# Nanobody design against a GGDEF domain-containing protein

The target is a GGDEF domain-containing protein from *Rhizobium mongolense*.

Target sequence: MERIGKNEPVLTLERLPLISELAMIDAAIVAYGQVSDDLHRTNSILQGLAEKDPLTGLANRRTFESYLAAVLTRPAISSPGVAIMMIDIDHFKSVNDTFGHLAGDRSLVAVANVLTSVPWQANHLAARYGGEEFVVVLEECSLEQAIERAEWLRRSVQELNIETGTGPFLRLTASVGIAVANSVSDQPPDIIARADRALYTAKKNGRNNVQVASLDIGISKAG

Starting nanobody, numbered sequentially rather than by an antibody scheme: QVQLVESGGGLVQSGDSLRLSCTASGRTISDLAVGWYRQAPGKRRELVADIFPSGGTLYADSVKGRFTISRDNTKDTVYLQMNSLKPEDTAVYYCNADDVKTAVEYWGKGTQVTVSS

Here is the predicted structure of the unmutated complex.
Amino acid sequence: MERIGKNEPVLTLERLPLISELAMIDAAIVAYGQVSDDLHRTNSILQGLAEKDPLTGLANRRTFESYLAAVLTRPAISSPGVAIMMIDIDHFKSVNDTFGHLAGDRSLVAVANVLTSVPWQANHLAARYGGEEFVVVLEECSLEQAIERAEWLRRSVQELNIETGTGPFLRLTASVGIAVANSVSDQPPDIIARADRALYTAKKNGRNNVQVASLDIGISKAG
Amino acid sequence: QVQLVESGGGLVQSGDSLRLSCTASGRTISDLAVGWYRQAPGKRRELVADIFPSGGTLYADSVKGRFTISRDNTKDTVYLQMNSLKPEDTAVYYCNADDVKTAVEYWGKGTQVTVSS
Repeated sequence: MERIGKNEPVLTLERLPLISELAMIDAAIVAYGQVSDDLHRTNSILQGLAEKDPLTGLANRRTFESYLAAVLTRPAISSPGVAIMMIDIDHFKSVNDTFGHLAGDRSLVAVANVLTSVPWQANHLAARYGGEEFVVVLEECSLEQAIERAEWLRRSVQELNIETGTGPFLRLTASVGIAVANSVSDQPPDIIARADRALYTAKKNGRNNVQVASLDIGISKAG
Repeated sequence: QVQLVESGGGLVQSGDSLRLSCTASGRTISDLAVGWYRQAPGKRRELVADIFPSGGTLYADSVKGRFTISRDNTKDTVYLQMNSLKPEDTAVYYCNADDVKTAVEYWGKGTQVTVSS
């Protein structure tokens, strides 16, 4: 029951329940909007926690692994291919042991900031892979270009001055291992393992250098 | 003994251009990565431009489009053409040559660039 007559806009007691229902509908719409806004805010926070490292603001390891998998499954039409570099802060345990964890955290943040400032000139993702390890994936990047970007990164880290609160600035270096995915059979663990071995070689060769993964004996194994 | 000598610095006005030179003696530079760094008073030294043996170049975002690095291997010289200079570009500019295979570095003594507003 609702309308009194086509030309009678006057509200009556019989129409009060209708006005009350419209007010409740309006209140429900507003409450739904508030809940929807709260859900969007909560989802954005959860998504950020799921995708980024809270200390450095870089992508986290999970995000890196998903990104690398997606990039490696694309059709291999473009040349050059995909490069990754594994990066480790040299002597990071010694930094923490000597200057405390706050200086270690400042070191991690400073290196992350260098990673965001490198002129990658390619689609890329930089991530914190582990405690003192970082990783970068470069799309459409030749080995030569990857070496050049890694040298820019290494030289820029070398120029950092980290405040310790206890005297002169802390100086850092980083070691870098590079691998390139050239084969349709490369899977994320394979290229990660090659880059990690190159990083190990960089550390064995005196740290503060860039090493490139050697190709496996029996190169280009089918599938 | 390898020596790097920078030249071409000076005092200029905002919007002006300068060309820095870095000349090596004691070694050819064709197989070295050569970079320009700058250090403003009270700031850390920062890498602003690199040129590699391949001829590849990289620039910091703060100078991209305004600065151009080039090399002349017949003169063992690297140039930094600096256009549209800003007061923020005021710094001592250092040339660095790096043998990326051996990690041996060479540094120049620097040349002052001052940009007045």

Every structure and binding outcome here is a computer prediction, not a laboratory measurement.

## 1. What do V100L and A103L do to the starting binder?

Computed binding goes up, and this mutant becomes the running best. Both changes lie in the binder's CDR3 loop. Leu100 rests against the target's Glu151, as valine did, while Leu103 reaches the target's Asn209, where alanine had no steady partner. The longer nonpolar side chains may cover more surface, though neither change can be credited alone.

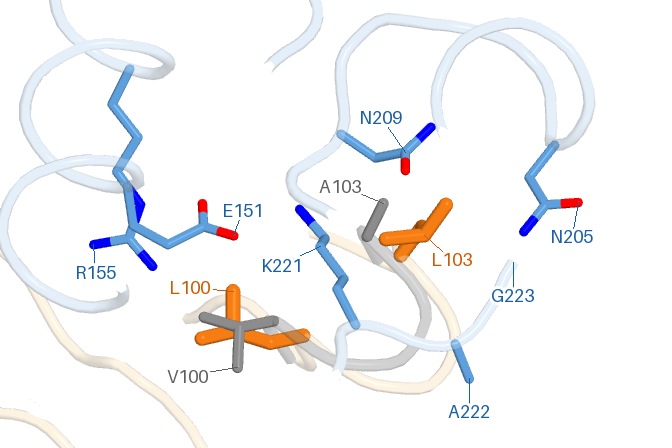
V100L and A103L appear with target residues including Glu151 and Asn209, with old side chains gray, new ones orange and the target's residues blue. In every panel, a dashed line is a polar contact in that particular model; only those that persist from model to model count as bonds in the text.

## 2. What happens with L32Y and G56N?

Computed binding rises again, and both changes are kept. Binder position 32, in CDR1, has no steady target contact before or after. In CDR2, Gly56 only grazed the target's Glu148, whereas Asn56 lies against it and forms a hydrogen bond. An amide is a natural donor to a carboxylate, so this is the likelier source of the gain.

Some contacts are lost elsewhere: binder Leu47 and Ser54 no longer sit against target Arg155 and Glu144, respectively, and binder Asp98 loses its salt bridge to Arg155.

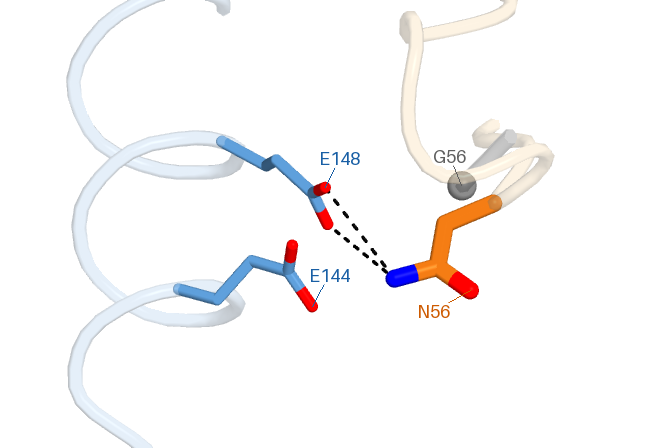
G56N is shown with the target's Glu144 and Glu148.

## 3. How does the mutant with S54R and N56P fare?

Computed binding drops sharply, so the running best stands. The binder's Ser54 and Asn56, both in CDR2, each hydrogen-bond to the target's Glu148. The mutant cannot be placed reliably, so its contacts are unknown. Proline cannot donate a hydrogen bond and arginine is far longer than serine, so both bonds may be lost.

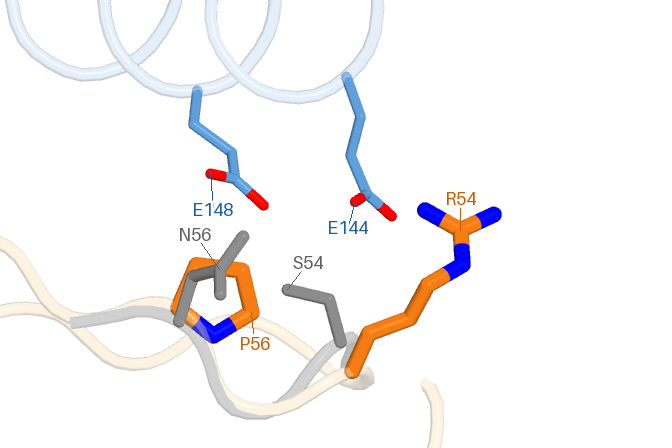
S54R and N56P are laid onto the earlier design's pose beside target Glu144 and Glu148.

## 4. What follows from D50F and L58Q?

A large fall in computed binding follows, and neither CDR2 change is kept. In the running best, binder Asp50 touches target Trp152 and forms a salt bridge with Arg155, while binder Leu58 nestles against target Pro119, Arg149 and Trp152. No dependable arrangement emerges for the mutant. Removing a charge pair and putting a polar amide beside the tryptophan could both be costly.

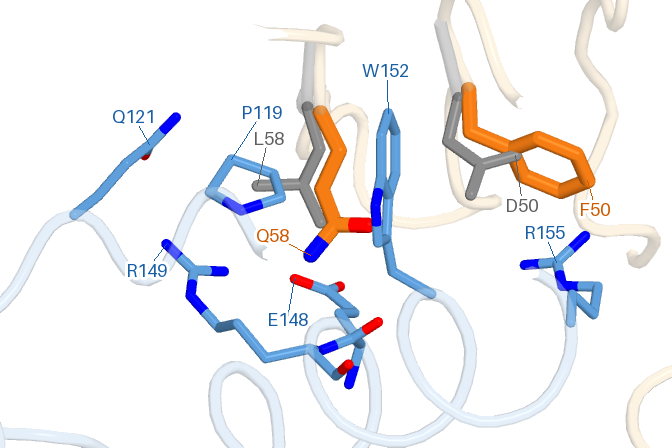
D50F and L58Q are overlaid on the earlier pose, with target residues including Pro119, Trp152 and Arg155.

## 5. Where do D98L and E105D take the design?

They take computed binding up, giving a new running best. In CDR3, Asp98 formed a salt bridge with the target's Arg154 but also sat near its like-charged Glu151. Leu98 instead leans on the target's Arg155, and nonpolar packing may suit this patch of mixed charges better. Binder Glu105 only brushed target Gln158, and the shorter Asp105 has no steady contact. Its share in the gain is unknown.

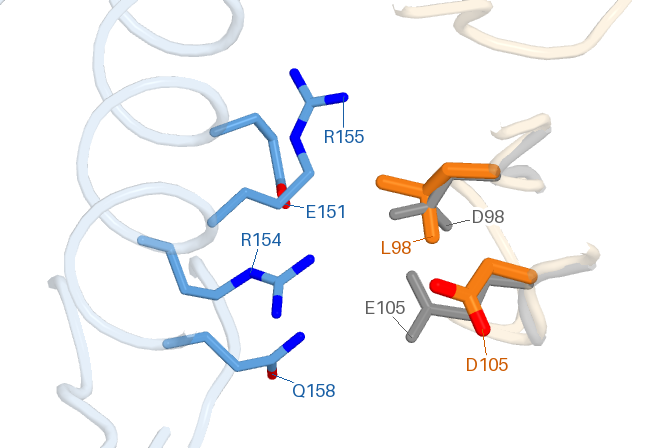
D98L and E105D are shown with target Glu151, Arg154, Arg155 and Gln158.

## 6. What is the effect of L98K and L103G?

Computed binding goes down, so both CDR3 leucines stay. Binder Lys98 gains a salt bridge with target Glu151, but gives up the packing against Arg155 and comes close to the positive Arg154. Like aspartate before it, lysine meets both attraction and repulsion here. Binder Gly103 also loses the contact with target Asn209, so either change could contribute.

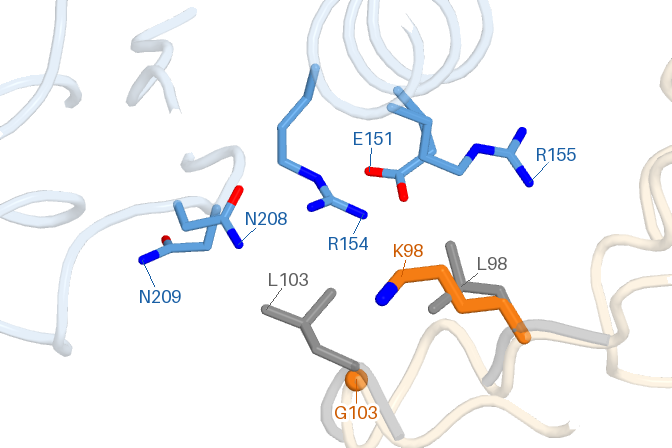
L98K and L103G appear with target residues including Glu151, Arg154 and Asn209.

## 7. How do N56R and Y59W compare with the running best?

Computed binding goes far down, and both CDR2 changes are dropped. Binder Arg56 lies against target Gln145 and Glu148, forming a salt bridge with the latter, but also approaches the positive Arg149. Binder Trp59, like the tyrosine it replaces, only skims the target. Repulsion or added bulk may outweigh the new charge pair.

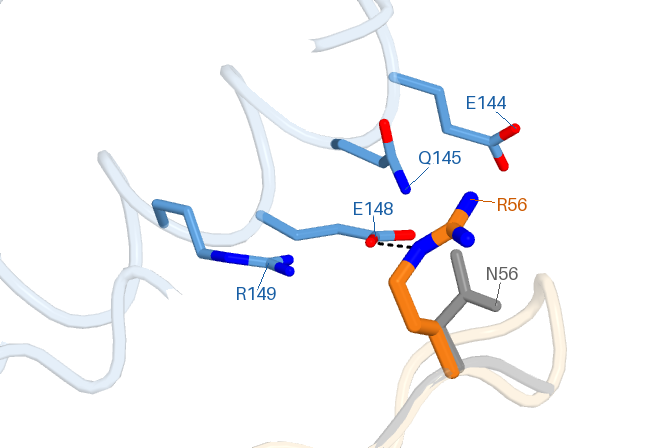
N56R is shown with target Glu144, Gln145, Glu148 and Arg149.

## 8. What comes of F52K and L58W?

The result is a steep decline in computed binding, leaving the running best in place. Before these CDR2 changes, binder Phe52 rested on target Glu148, and binder Leu58 on target Pro119, Arg149 and Trp152. The mutant is modelled in a different pose: its Lys52 hydrogen-bonds to target His101 and pairs with the target's Asp105, while its Trp58 lies against His101. The move suggests that the original site accommodates this pair poorly.

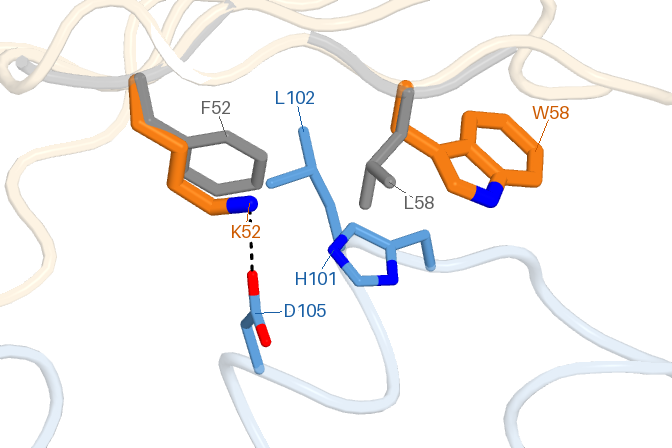
F52K and L58W appear with target His101, Leu102 and Asp105, with the old binder laid onto the new pose.

## 9. What if N56R is paired with L100P?

Computed binding falls a long way, and the mutant is set aside. It replaces the binder's Asn56, which bonds to target Glu148, and Leu100, which touches target Glu151. Its own placement is too uncertain to reveal new contacts. Both mutants containing Arg56 fare badly, which casts suspicion on that residue, although proline could also distort CDR3.

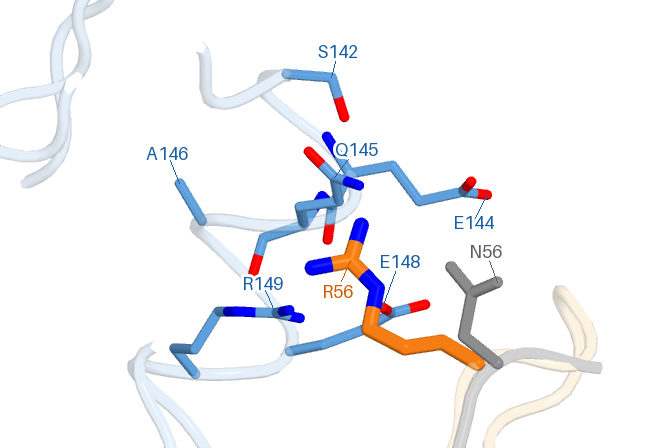
N56R is overlaid on the earlier pose among target residues including Gln145, Glu148 and Arg149.

## 10. How does the binder respond to S54A and T57L?

Its computed binding goes down sharply, so neither CDR2 change carries forward. Alanine lacks the hydroxyl with which binder Ser54 can bond to target Glu148, while binder Thr57 had only a glancing contact with target Gln121. Loss of the hydrogen bond is a plausible cause, but there is no trustworthy pose, and Leu57 may also matter.

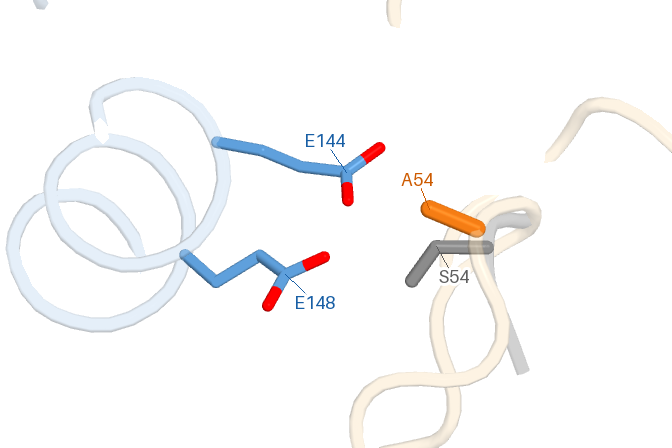
S54A is placed on the earlier pose beside target Glu144 and Glu148.

## 11. What do S54H and L100N bring?

They bring a large drop in computed binding, and the running best holds. The mutant has no clear position on the target. A histidine ring may not fit where binder Ser54 bonds to target Glu148, and asparagine offers less nonpolar surface than binder Leu100 presents to target Glu151.

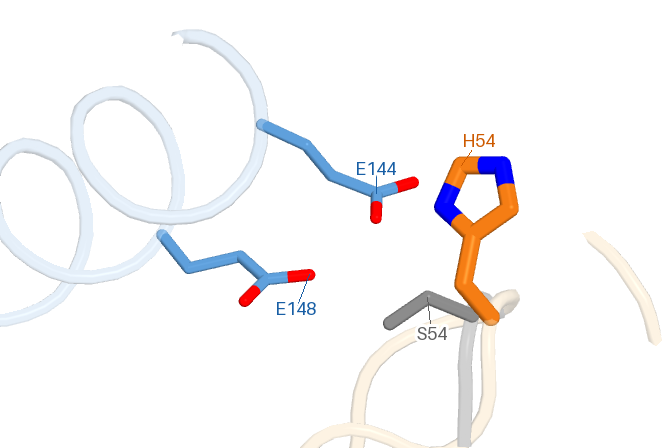
S54H is superimposed on the earlier pose with target Glu144 and Glu148.

## 12. How do F52L and S54T turn out?

Computed binding is again far lower, and both changes are discarded. Binder Phe52 and Ser54 both meet target Glu148, but the mutant's contacts cannot be reliably assigned. Leucine stays nonpolar and threonine keeps a hydroxyl, which suggests that this part of CDR2 depends on shape as well as chemical class.

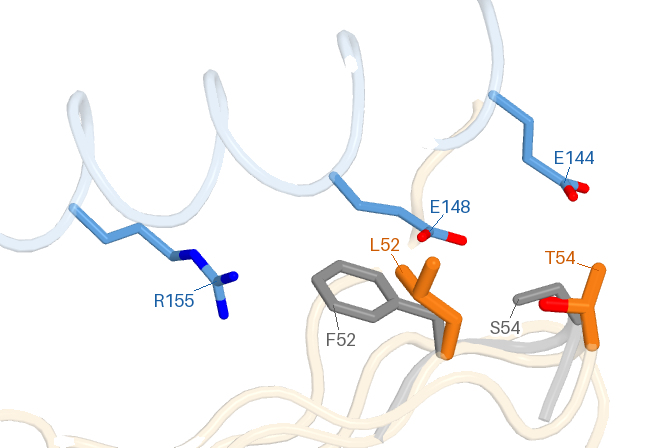
F52L and S54T are laid onto the earlier pose with target Glu144, Glu148 and Arg155.

## 13. What happens with V34M and N56D?

Computed binding plunges, and the running best is unchanged. Binder Val34, in CDR1, has no steady target contact, so contacts cannot explain any effect there. Aspartate at binder position 56 swaps a hydrogen-bond donor for a negative charge beside target Glu148. Repulsion is a reasonable inference, though no reliable structure confirms it.

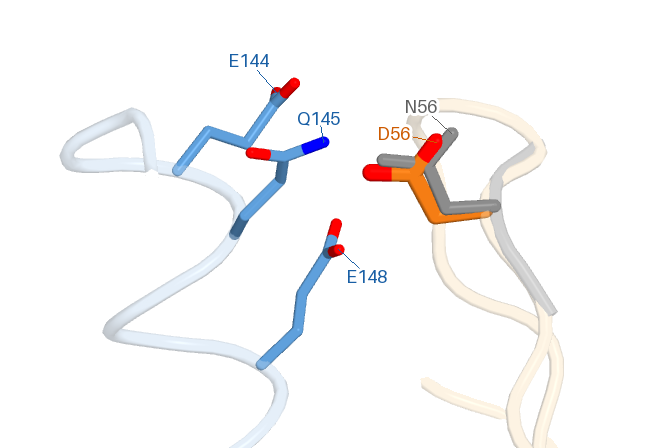
N56D is overlaid on the earlier pose near target Glu144, Gln145 and Glu148.

## 14. Where do F52P and L103Q lead?

Computed binding goes down steeply, and neither change is retained. The binder loses the Phe52 ring that rests on target Glu148 and the Leu103 side chain that meets target Asn209. How the mutant would sit is unresolved. Proline may reshape CDR2, and glutamine may pack less well than leucine in CDR3.

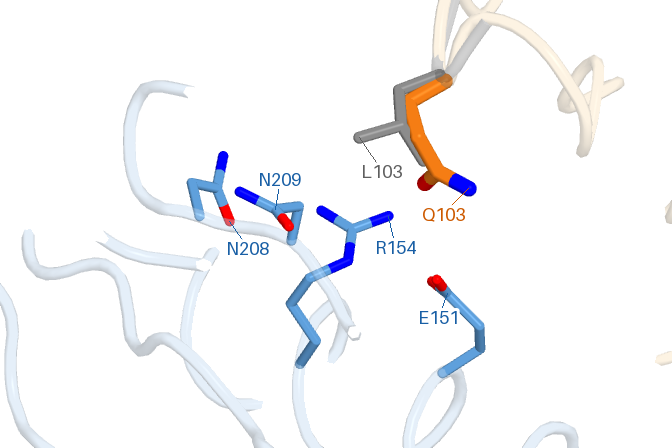
L103Q is placed on the earlier pose with target residues including Asn208 and Asn209.

## 15. What do T57I and L98K do together?

They lower computed binding, so the running best remains. In CDR2, Ile57 grazes target Gln121 just as threonine did. In CDR3, Lys98 loses leucine's contact with target Arg155 and sits near the like-charged Arg154, this time without a salt bridge. Both Lys98 mutants lose ground, consistent with a positive charge being unwelcome here.

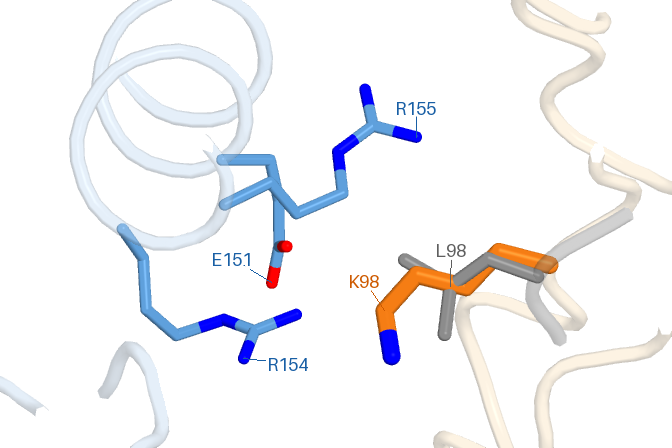
L98K is shown with target Glu151, Arg154 and Arg155.

## The overall best design

Mutant 5 is the overall best, carrying L32Y, G56N, D98L, V100L, A103L and E105D. Its computed binding is far above that of the starting nanobody, and its interface is predicted with confidence.

Final sequence: QVQLVESGGGLVQSGDSLRLSCTASGRTISDYAVGWYRQAPGKRRELVADIFPSGNTLYADSVKGRFTISRDNTKDTVYLQMNSLKPEDTAVYYCNALDLKTLVDYWGKGTQVTVSS

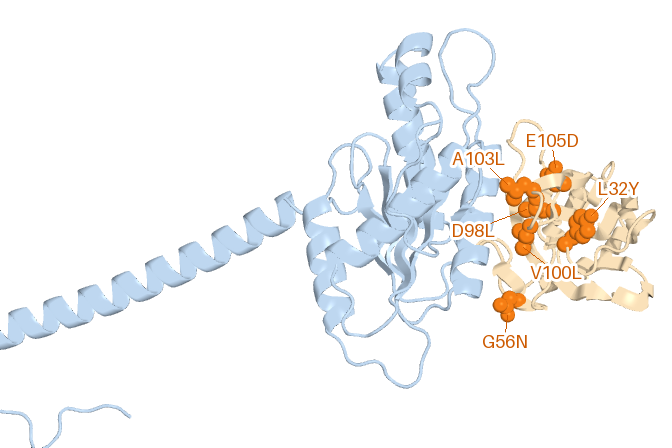
The whole final complex shows the target in pale blue and the binder in pale orange, with side chains that differ from the start as orange spheres.

## What this target wants from a binder

The predictions favor a binder that follows the target's helix from Glu148 to Glu159. In CDR2, they favor an aromatic Phe52 and compact hydrogen-bond donors, Ser54 and Asn56, around target Glu148. An acidic Asp50 pairs with target Arg155, and a nonpolar Leu58 covers target Trp152.

In CDR3, the predictions favor leucines at 98, 100 and 103, against target Arg155, Glu151 and Asn209, respectively. Even charged and polar residues offer carbon surfaces to pack against.

The binder's framework adds contacts that no mutant tests. Leu47 and Ala60 meet target Trp152, Arg44 meets target Leu160, and Tyr37 and Arg45 meet target Glu159, the arginine through a salt bridge.

The predictions argue against charge at binder positions 56 and 98, proline at loop contact sites, and replacing Asp50, Phe52, Ser54 or Leu58. Because every mutant carries two changes, these preferences for individual positions remain inferences.